The target, a thioredoxin-like fold domain-containing protein: MKKIEVLGTGCKKCTVTAEQITTIAKELGTDVEVTKVTDPQIIMQYQVMSTPAVAVNGKLAHSGGIPDRKKIEAILKA

The starting binder, a nanobody numbered sequentially along its chain: QVQLQESGGGLVQAGGSLRLSCAASGRGFSILYMGWYRQAPGKERELVATITDDGRIIYADSVRGRFTIARDNAKNTVYLQMNSLNPEDTAVYYCNAFIHDGDDGGDEAYWGQGTQVTVSS

Co-folded model of the target and the binder:
């Protein structure tokens, strides 16, 4: 099971990102736990430049906005 | 956009004190987090202290009890009071801010240019 953290403070784009990852993981049969992380002190420990960002098993995998489907598939394969 | 203006660095003898300031300028945004990182020659950048808009603070273990971070939200300014300085505190100190620009924007990190702190023995 992959632990996916969607990083960003209370933003609509962060919610969309979490929903899209959940949906695509279901389509691909990938077992994931998706959590939204909104605490800026936690977010900045990943040294994120911009949100939404995505971490996989505690390591930053994406930043700079809502990832497209190809990026989400890559995140799920990592 | 947002600019961070650092000040207060310099040369100080061991045991001395310095106060760093970092002011954020711009309009139409909320500063969620401000803080200080430092980088000594040949070392990786490390967290020193951070403070959120609601007052939550983290210190690196190496500075706990000697450094104090404070924030003036009306001036969008963060301060770092550095007491009991030793030569191992010598580094470039970088101001950092994490900023939210509305519901449709998102969050962005900004960094200052750095200010040198040198502690002589």
């Amino acid at each position: 099971m992959k632990k996916i953290e969607v990083l960003g403070t209370g933003c609509k784009k962060c919610t969309v990102t979490a929903e899209q990852i959940t949906t695509i993981a279901k389509e691909l049969g990938t077992d994931v736990e998706v959590t939204k992380v909104t605490d800026p002190q936690i977010i900045m420990q990943y040294q994120v430049m911009s949100t939404p960002a995505v971490a996989v098993n505690g390591k930053l995998a994406h930043s700079g906005g809502i990832p497209d489907r190809k990026k989400i598939e890559a995140i799920l394969k990592a | 956009q947002v600019q961070l203006q650092e000040s207060g660095g310099g040369l100080v003898q061991a045991g001395g004190s310095l106060r760093l300031s970092c002011a954020a300028s711009g309009r139409g945004f909320s500063i969620l987090y401000m803080g200080w990182y430092r980088q000594a020659p040949g070392k990786e950048r490390e967290l020193v202290a951070t403070i959120t808009d609601d007052g939550r603070i983290i210190y690196a273990d190496s500075v706990r009890g000697r450094f104090t971070i404070a924030r003036d939200n009306a001036k969008n300014t963060v301060y770092l009071q550095m007491n009991s300085l030793n030569p191992e505190d010598t580094a470039v100190y970088y101001c950092n801010a994490f900023i939210h620009d509305g519901d449709d924007g998102g969050d962005e990190a900004y960094w200052g240019q750095g200010t040198q702190v040198t502690v002589s023995s």

The site spans target loops around Thr9 and Met49–Thr51 and helical residues including Lys13 and Pro40–Met44. The binder's CDR1 lies against target Thr9, Pro40, Gln41 and Met44. CDR2 gathers around target Gln41, with binder Arg56 forming a salt bridge to target Asp39. In CDR3, Phe98 meets a largely nonpolar patch, while Asp107 and Ala109 pair backbone to backbone with target Thr51 and Met49.

All structures and binding effects here are computed predictions, not experimental measurements. Each trial makes swaps in the working design, the best binder so far.

## Trial 1: R56L/A109Y

Given R56L/A109Y, the model expects greatly diminished binding. The variant cannot be placed reliably, so its contacts are unknown. Leucine cannot reproduce the Arg56 salt bridge to target Asp39, and tyrosine may crowd the space beside target Met44 and Met49. The starting design stays.

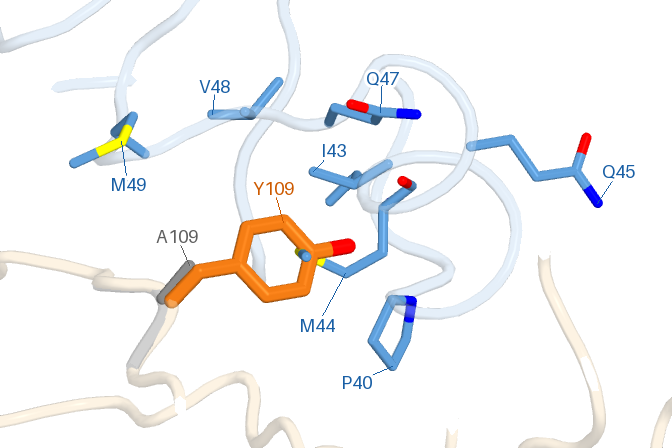
A109Y laid onto the earlier pose near target Met44 and Met49, with the old side chain gray, the new orange and target residues blue. Here and below, any dashes link polar atoms that lie close in one sampled model; the text goes by what most predictions agree on, which may be fewer bonds.

## Trial 2: F98L/A109L

With F98L/A109L, predicted binding improves. Leu98 keeps target Pro40 and Met44 but gives up Ile43 and Thr51. Leu109 retains alanine's contacts and offers more nonpolar surface to target Met44 and Met49, which may outweigh that loss and some lost contacts with target Gln41. Both swaps carry forward.

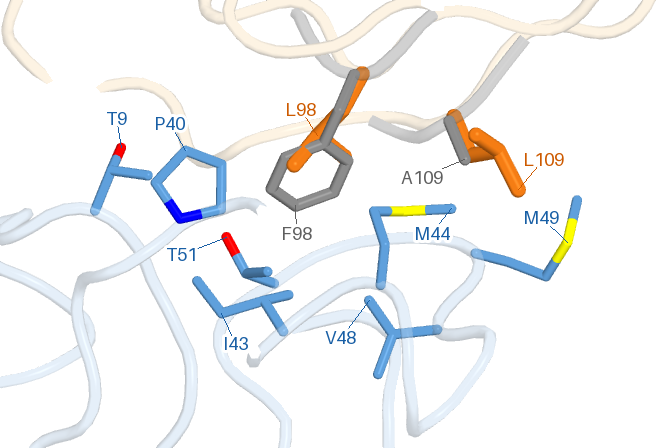
F98L/A109L among target Pro40, Ile43, Met44 and Met49.

## Trial 3: R56K/G106S

R56K/G106S in the binder weakens modelled binding. Lys56 preserves the salt bridge to target Asp39 but loses the hydrogen bond to Gln41, while Ser106, like glycine, only grazes target Thr51. Despite gains elsewhere, charge alone seems not to replace arginine's branched, hydrogen-bonding tip. Neither swap is kept.

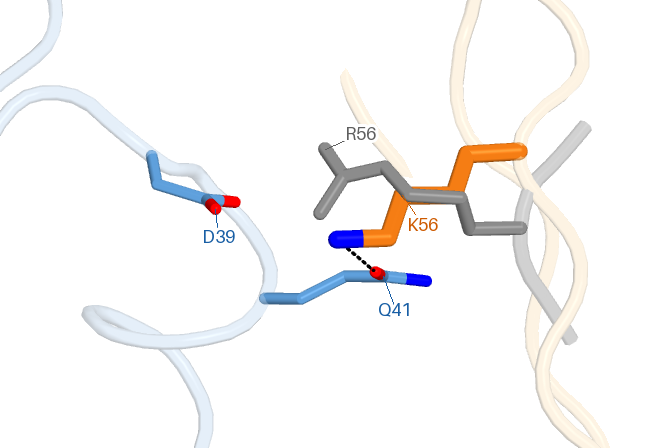
R56K beside target Asp39 and Gln41.

## Trial 4: L32I/T52L

Introduced into this binder, L32I/T52L is a predicted improvement. Ile32 still rests against target Thr9 and Pro40, and Leu52 against Gln41. Binder Thr50 gains target Met44 as Leu98 and Leu109 lose it. A closer nonpolar fit is possible, though the contacts give no clear explanation. Both swaps join the working design.

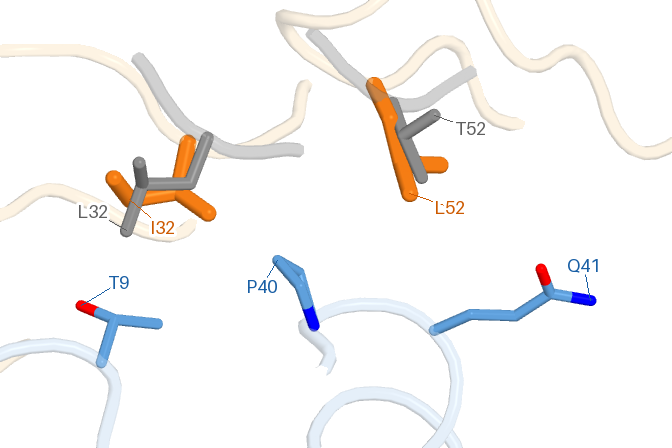
L32I/T52L with target Thr9, Pro40 and Gln41.

## Trial 5: R56P/G106N

After R56P/G106N, the computed interface is much less stable, and no dependable pose emerges. Proline removes the charge facing target Asp39 and constrains the CDR2 backbone, while asparagine adds bulk near target Thr51. Either could contribute, and both are dropped.

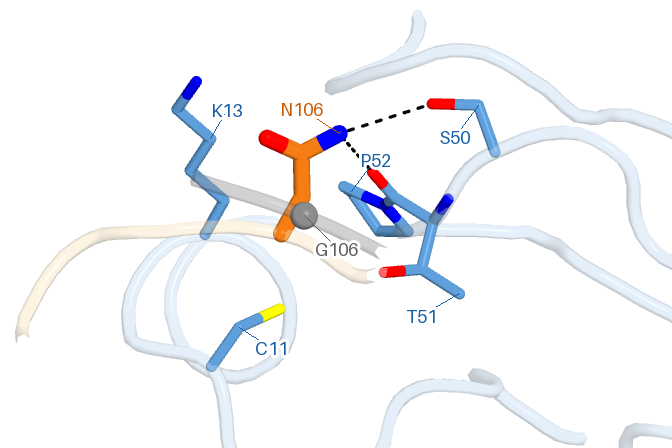
G106N near target Lys13, Ser50 and Thr51.

## Trial 6: L98F/G106S

L98F/G106S is predicted to benefit binding. The restored phenylalanine settles against target Ile43, which leucine was only brushing, so the larger ring may fill this patch better. Ser106 stays marginal to target Thr51, and binder Asp104 gains a salt bridge with target Lys13. Both swaps carry forward.

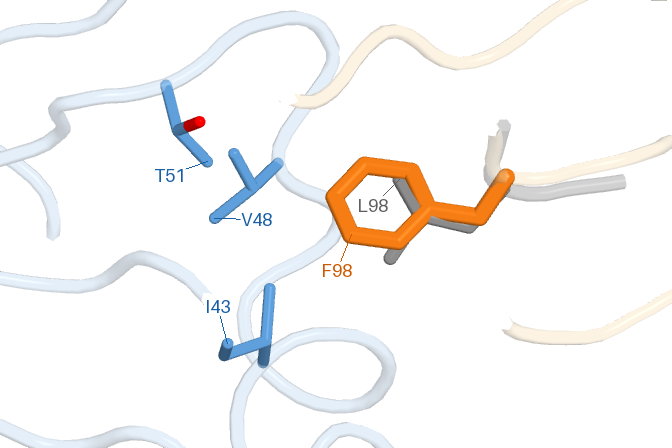
L98F beside target Ile43, Val48 and Thr51.

## Trial 7: G102H/G105D

Given G102H/G105D, the model expects improved binding. Where glycine hardly reached target Cys11, Asp105 lies against it and hydrogen-bonds to the Lys12 backbone. Binder Glu108 gains a hydrogen bond to target Ser50, although the Asp104 salt bridge goes. His102 makes no lasting contact, so Asp105 is the likelier contributor, though replacing either glycine could steady the loop. Both are adopted.

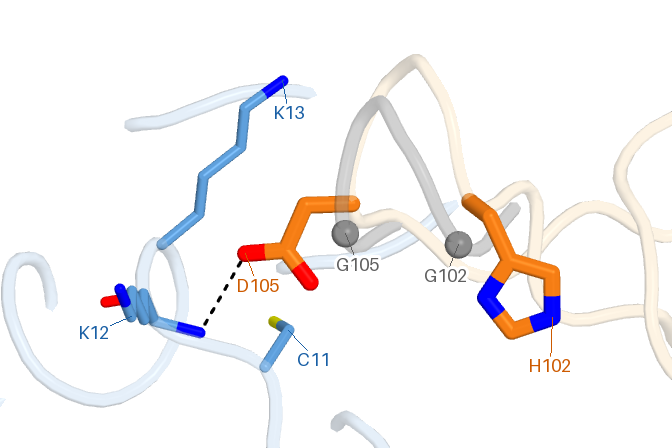
G102H/G105D with target Cys11, Lys12 and Lys13.

## Trial 8: S106N/L109I

With S106N/L109I, predicted binding deteriorates sharply. Asn106 merely skims target Ser50 and Thr51, and Ile109 keeps leucine's contacts with Met49. Binder Glu108 loses its hydrogen bond, but such modest changes do not account for so large a fall. The working design stands.

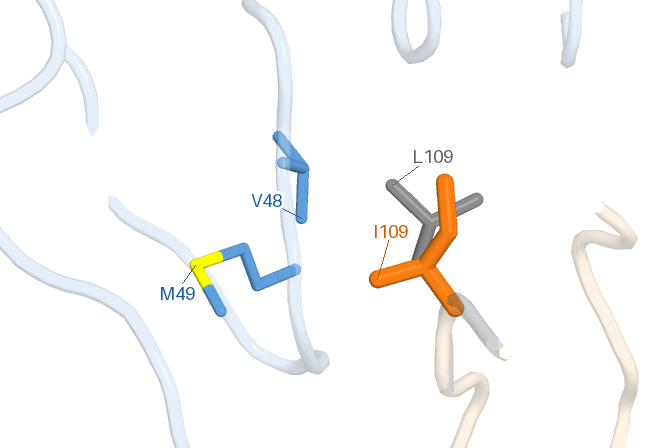
L109I beside target Val48 and Met49.

## Trial 9: R56P/E108P

R56P/E108P in the binder greatly weakens modelled binding, leaving no credible placement. These prolines cannot supply the old side-chain bonds to target Asp39, Gln41 and Ser50. Pro108 may also distort the CDR3 stretch that pairs with the target backbone. Neither is kept.

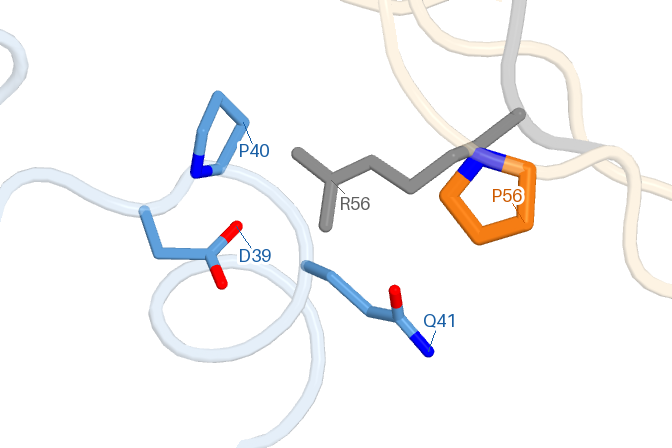
R56P laid onto the earlier pose near target Asp39, Pro40 and Gln41.

## Trial 10: H102Y/E108V

Introduced together, H102Y/E108V is a roughly neutral change for predicted binding. Tyr102, like histidine, finds no steady partner. Val108 gives up the hydrogen bond to target Ser50, while binder Asp104 regains its salt bridge to target Lys13. The Ser50 bond thus appears dispensable, or at least replaceable. The working design is unchanged.

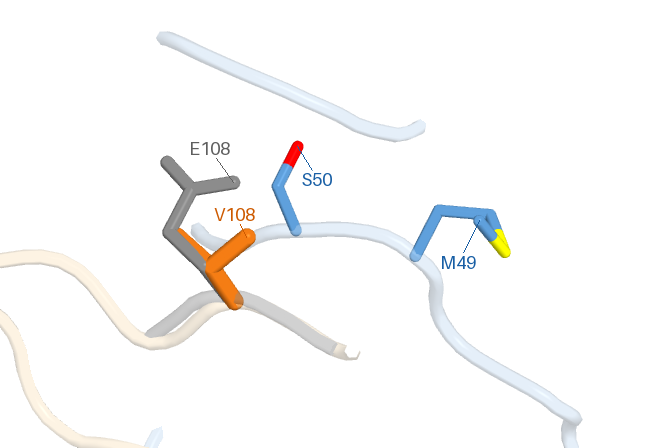
E108V near target Met49 and Ser50.

## Trial 11: L52S/D107Q

After L52S/D107Q, the computed interface is far less stable. Ser52 keeps target Pro40 but loses Gln41, and binder Arg56 loses its hydrogen bond to that same glutamine. Gln107 preserves aspartate's bonds to target Thr9 and Thr51. The cost may lie in the loosened hold on Gln41, or in a longer, uncharged residue at 107. Both swaps are discarded.

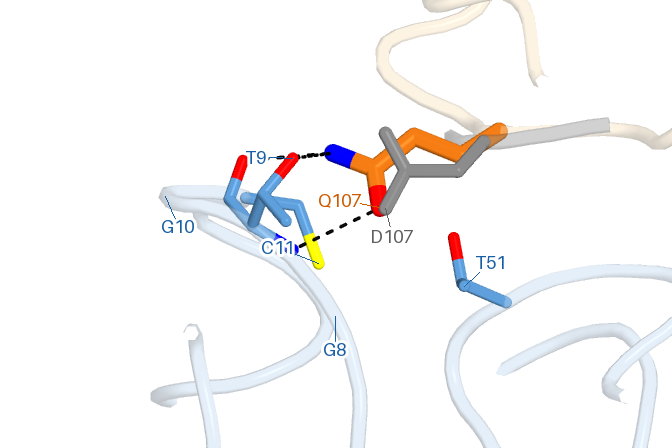
D107Q among target Gly8, Thr9 and Thr51.

## Trial 12: R56T/D107T

R56T/D107T is expected to be strongly detrimental to binding. Thr56 loses the salt bridge to target Asp39 and scarcely reaches Gln41. Thr107 keeps the backbone pairing but loses hydrogen bonds to the target's Thr9 backbone and Thr51 side chain. Polar contacts thin out in both loops, and neither swap is retained.

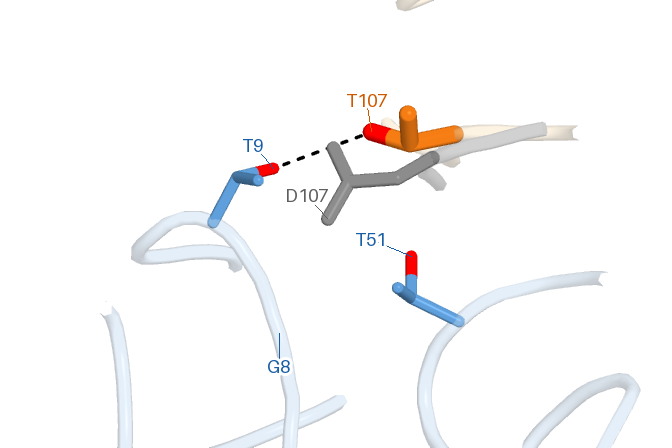
D107T beside target Gly8, Thr9 and Thr51.

## Trial 13: Y33F/D107G

Given Y33F/D107G, the model expects diminished binding. Phe33 keeps target Met44 and adds Pro40. Gly107 retains the backbone bonds to target Thr51 but has no side chain to engage it or Thr9. Binder Phe98 now touches both threonines, perhaps partly compensating. The working design stays.

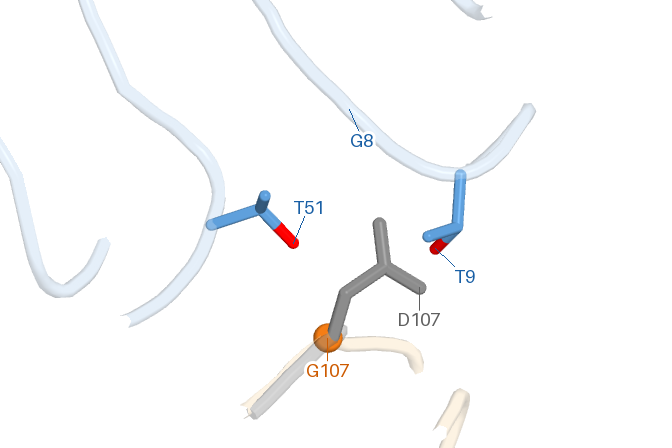
D107G near target Gly8, Thr9 and Thr51.

## Trial 14: L52H/D107L

With L52H/D107L, predicted binding deteriorates severely, and the model settles on no trustworthy pose. Leucine resembles aspartate in shape, but its side chain cannot hydrogen-bond to target Thr9 or Thr51. Histidine also puts a polar ring where leucine met target Pro40 and Gln41. Both are dropped.

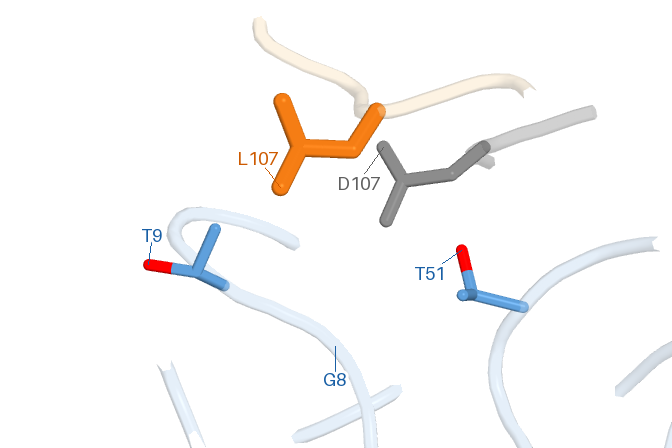
D107L with target Gly8, Thr9 and Thr51.

## Trial 15: I32V/L109E

I32V/L109E in the binder weakens modelled binding. Val32 still meets target Thr9 and Pro40, and Glu109 still pairs with Met49. Less nonpolar surface at 32 and a charge beside the target methionine could both be costly, although the contacts do not settle it. Neither swap carries forward.

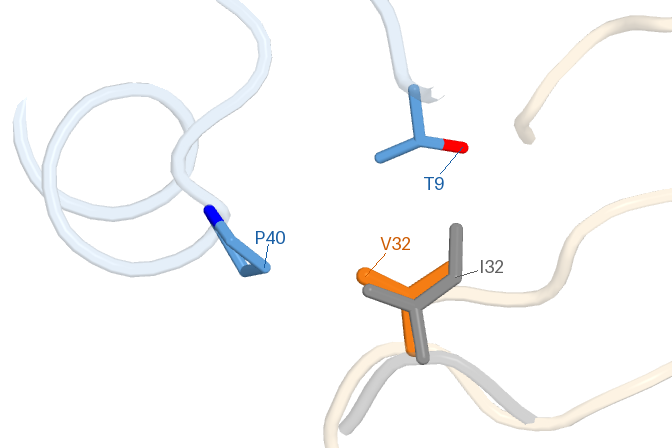
I32V against target Thr9 and Pro40.

## Trial 16: R56Y/F98T

Introduced into this binder, R56Y/F98T is a large predicted setback, with no reliable placement. Tyrosine offers no positive charge to target Asp39, and threonine is probably too short to replace the ring against target Ile43. The working design stands.

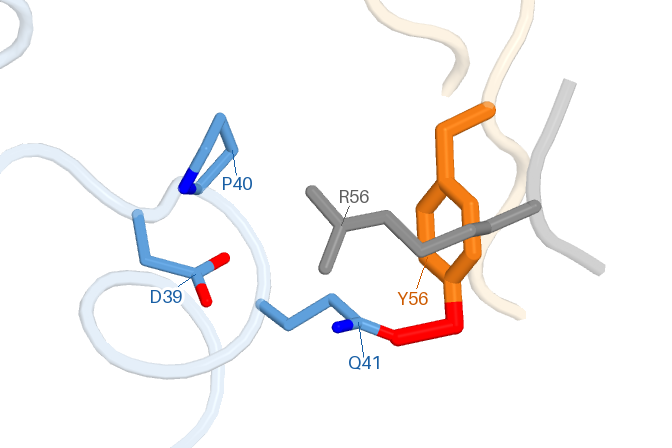
R56Y near target Asp39, Pro40 and Gln41.

## Trial 17: R56Q/L109K

After R56Q/L109K, the computed interface is much less stable. Gln56, though polar, loses both the salt bridge to target Asp39 and the hydrogen bond to Gln41. Lys109 preserves the contacts with target Met49 but brings charge to a nonpolar neighbor. Both are discarded.

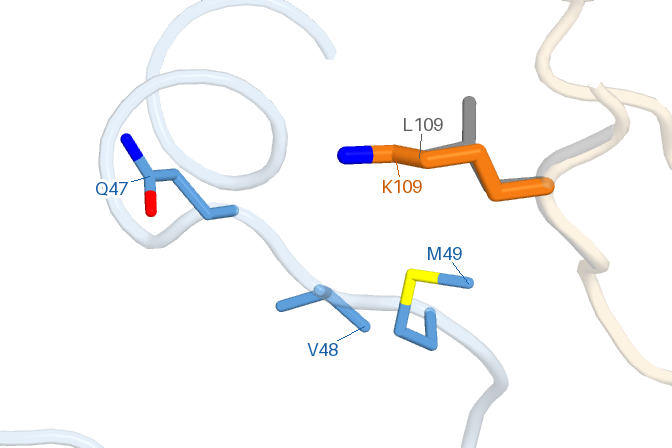
L109K beside target Gln47, Val48 and Met49.

## Trial 18: R56Y/S106D

R56Y/S106D is predicted to be strongly detrimental to binding. Tyr56 leans on target Gln41 without arginine's polar bonds, while Asp106 gains a salt bridge to target Lys13. That new ion pair apparently cannot make up for the losses, and neither swap is kept.

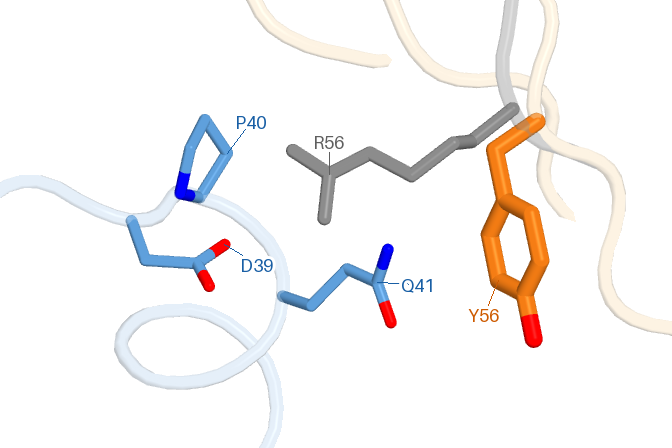
R56Y with target Asp39, Pro40 and Gln41.

## Trial 19: D105Y/S106Y

Given D105Y/S106Y, the model expects diminished binding. Tyr105 loses the hydrogen bond to the target's Lys12 backbone and only brushes Cys11 and Lys13. Tyr106 gains nothing at target Thr51. The rings seem to add bulk without finding a fit, and both are dropped.

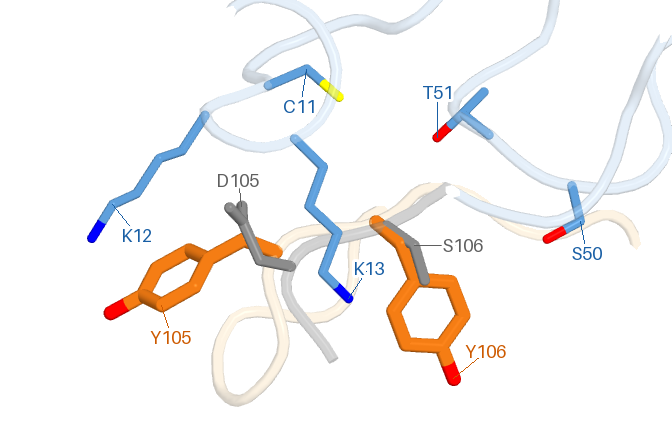
D105Y/S106Y near target Cys11, Lys12, Lys13 and Thr51.

## The resulting design

The best design is the one from trial 7: QVQLQESGGGLVQAGGSLRLSCAASGRGFSIIYMGWYRQAPGKERELVATILDDGRIIYADSVRGRFTIARDNAKNTVYLQMNSLNPEDTAVYYCNAFIHDHDDDSDELYWGQGTQVTVSS

It carries L32I/T52L/G102H/G105D/G106S/A109L, with Phe98 restored. It is predicted to bind far better than the start, and its interface is modelled with confidence.

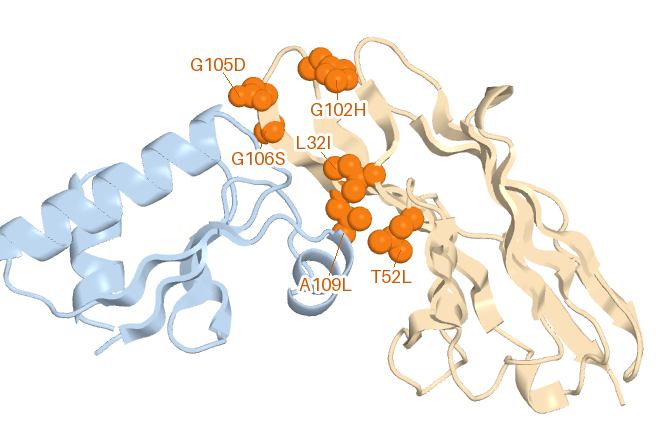
The whole final complex, with the target pale blue, the binder pale orange and side chains that differ from the start as orange spheres.

## What this target wants

Because swaps came in pairs, the preferences at single positions are inferences. The predictions most consistently favor binder Arg56, which engages target Asp39 and Gln41, and Asp107, which engages target Thr9 and Thr51. Every variant replacing either fares worse, even when lysine keeps the charge at 56 or glutamine keeps the hydrogen bonds at 107.

Around these anchors, the predictions favor nonpolar side chains: Ile32 at target Thr9 and Pro40, Leu52 at Pro40 and Gln41, Phe98 at Ile43, and Leu109 at Met49. They also favor a short acidic residue at binder 105, beside target Cys11 and Lys12, and a small one at 106. Binder positions 102 and 108 appear more tolerant.

The modelled results argue against proline at 56, polar replacements for Leu52, anything larger than serine at 106, and charged, aromatic or β-branched residues at 109. A salt bridge to target Lys13 does not reliably track predicted binding, so it is a poor trade for either anchor.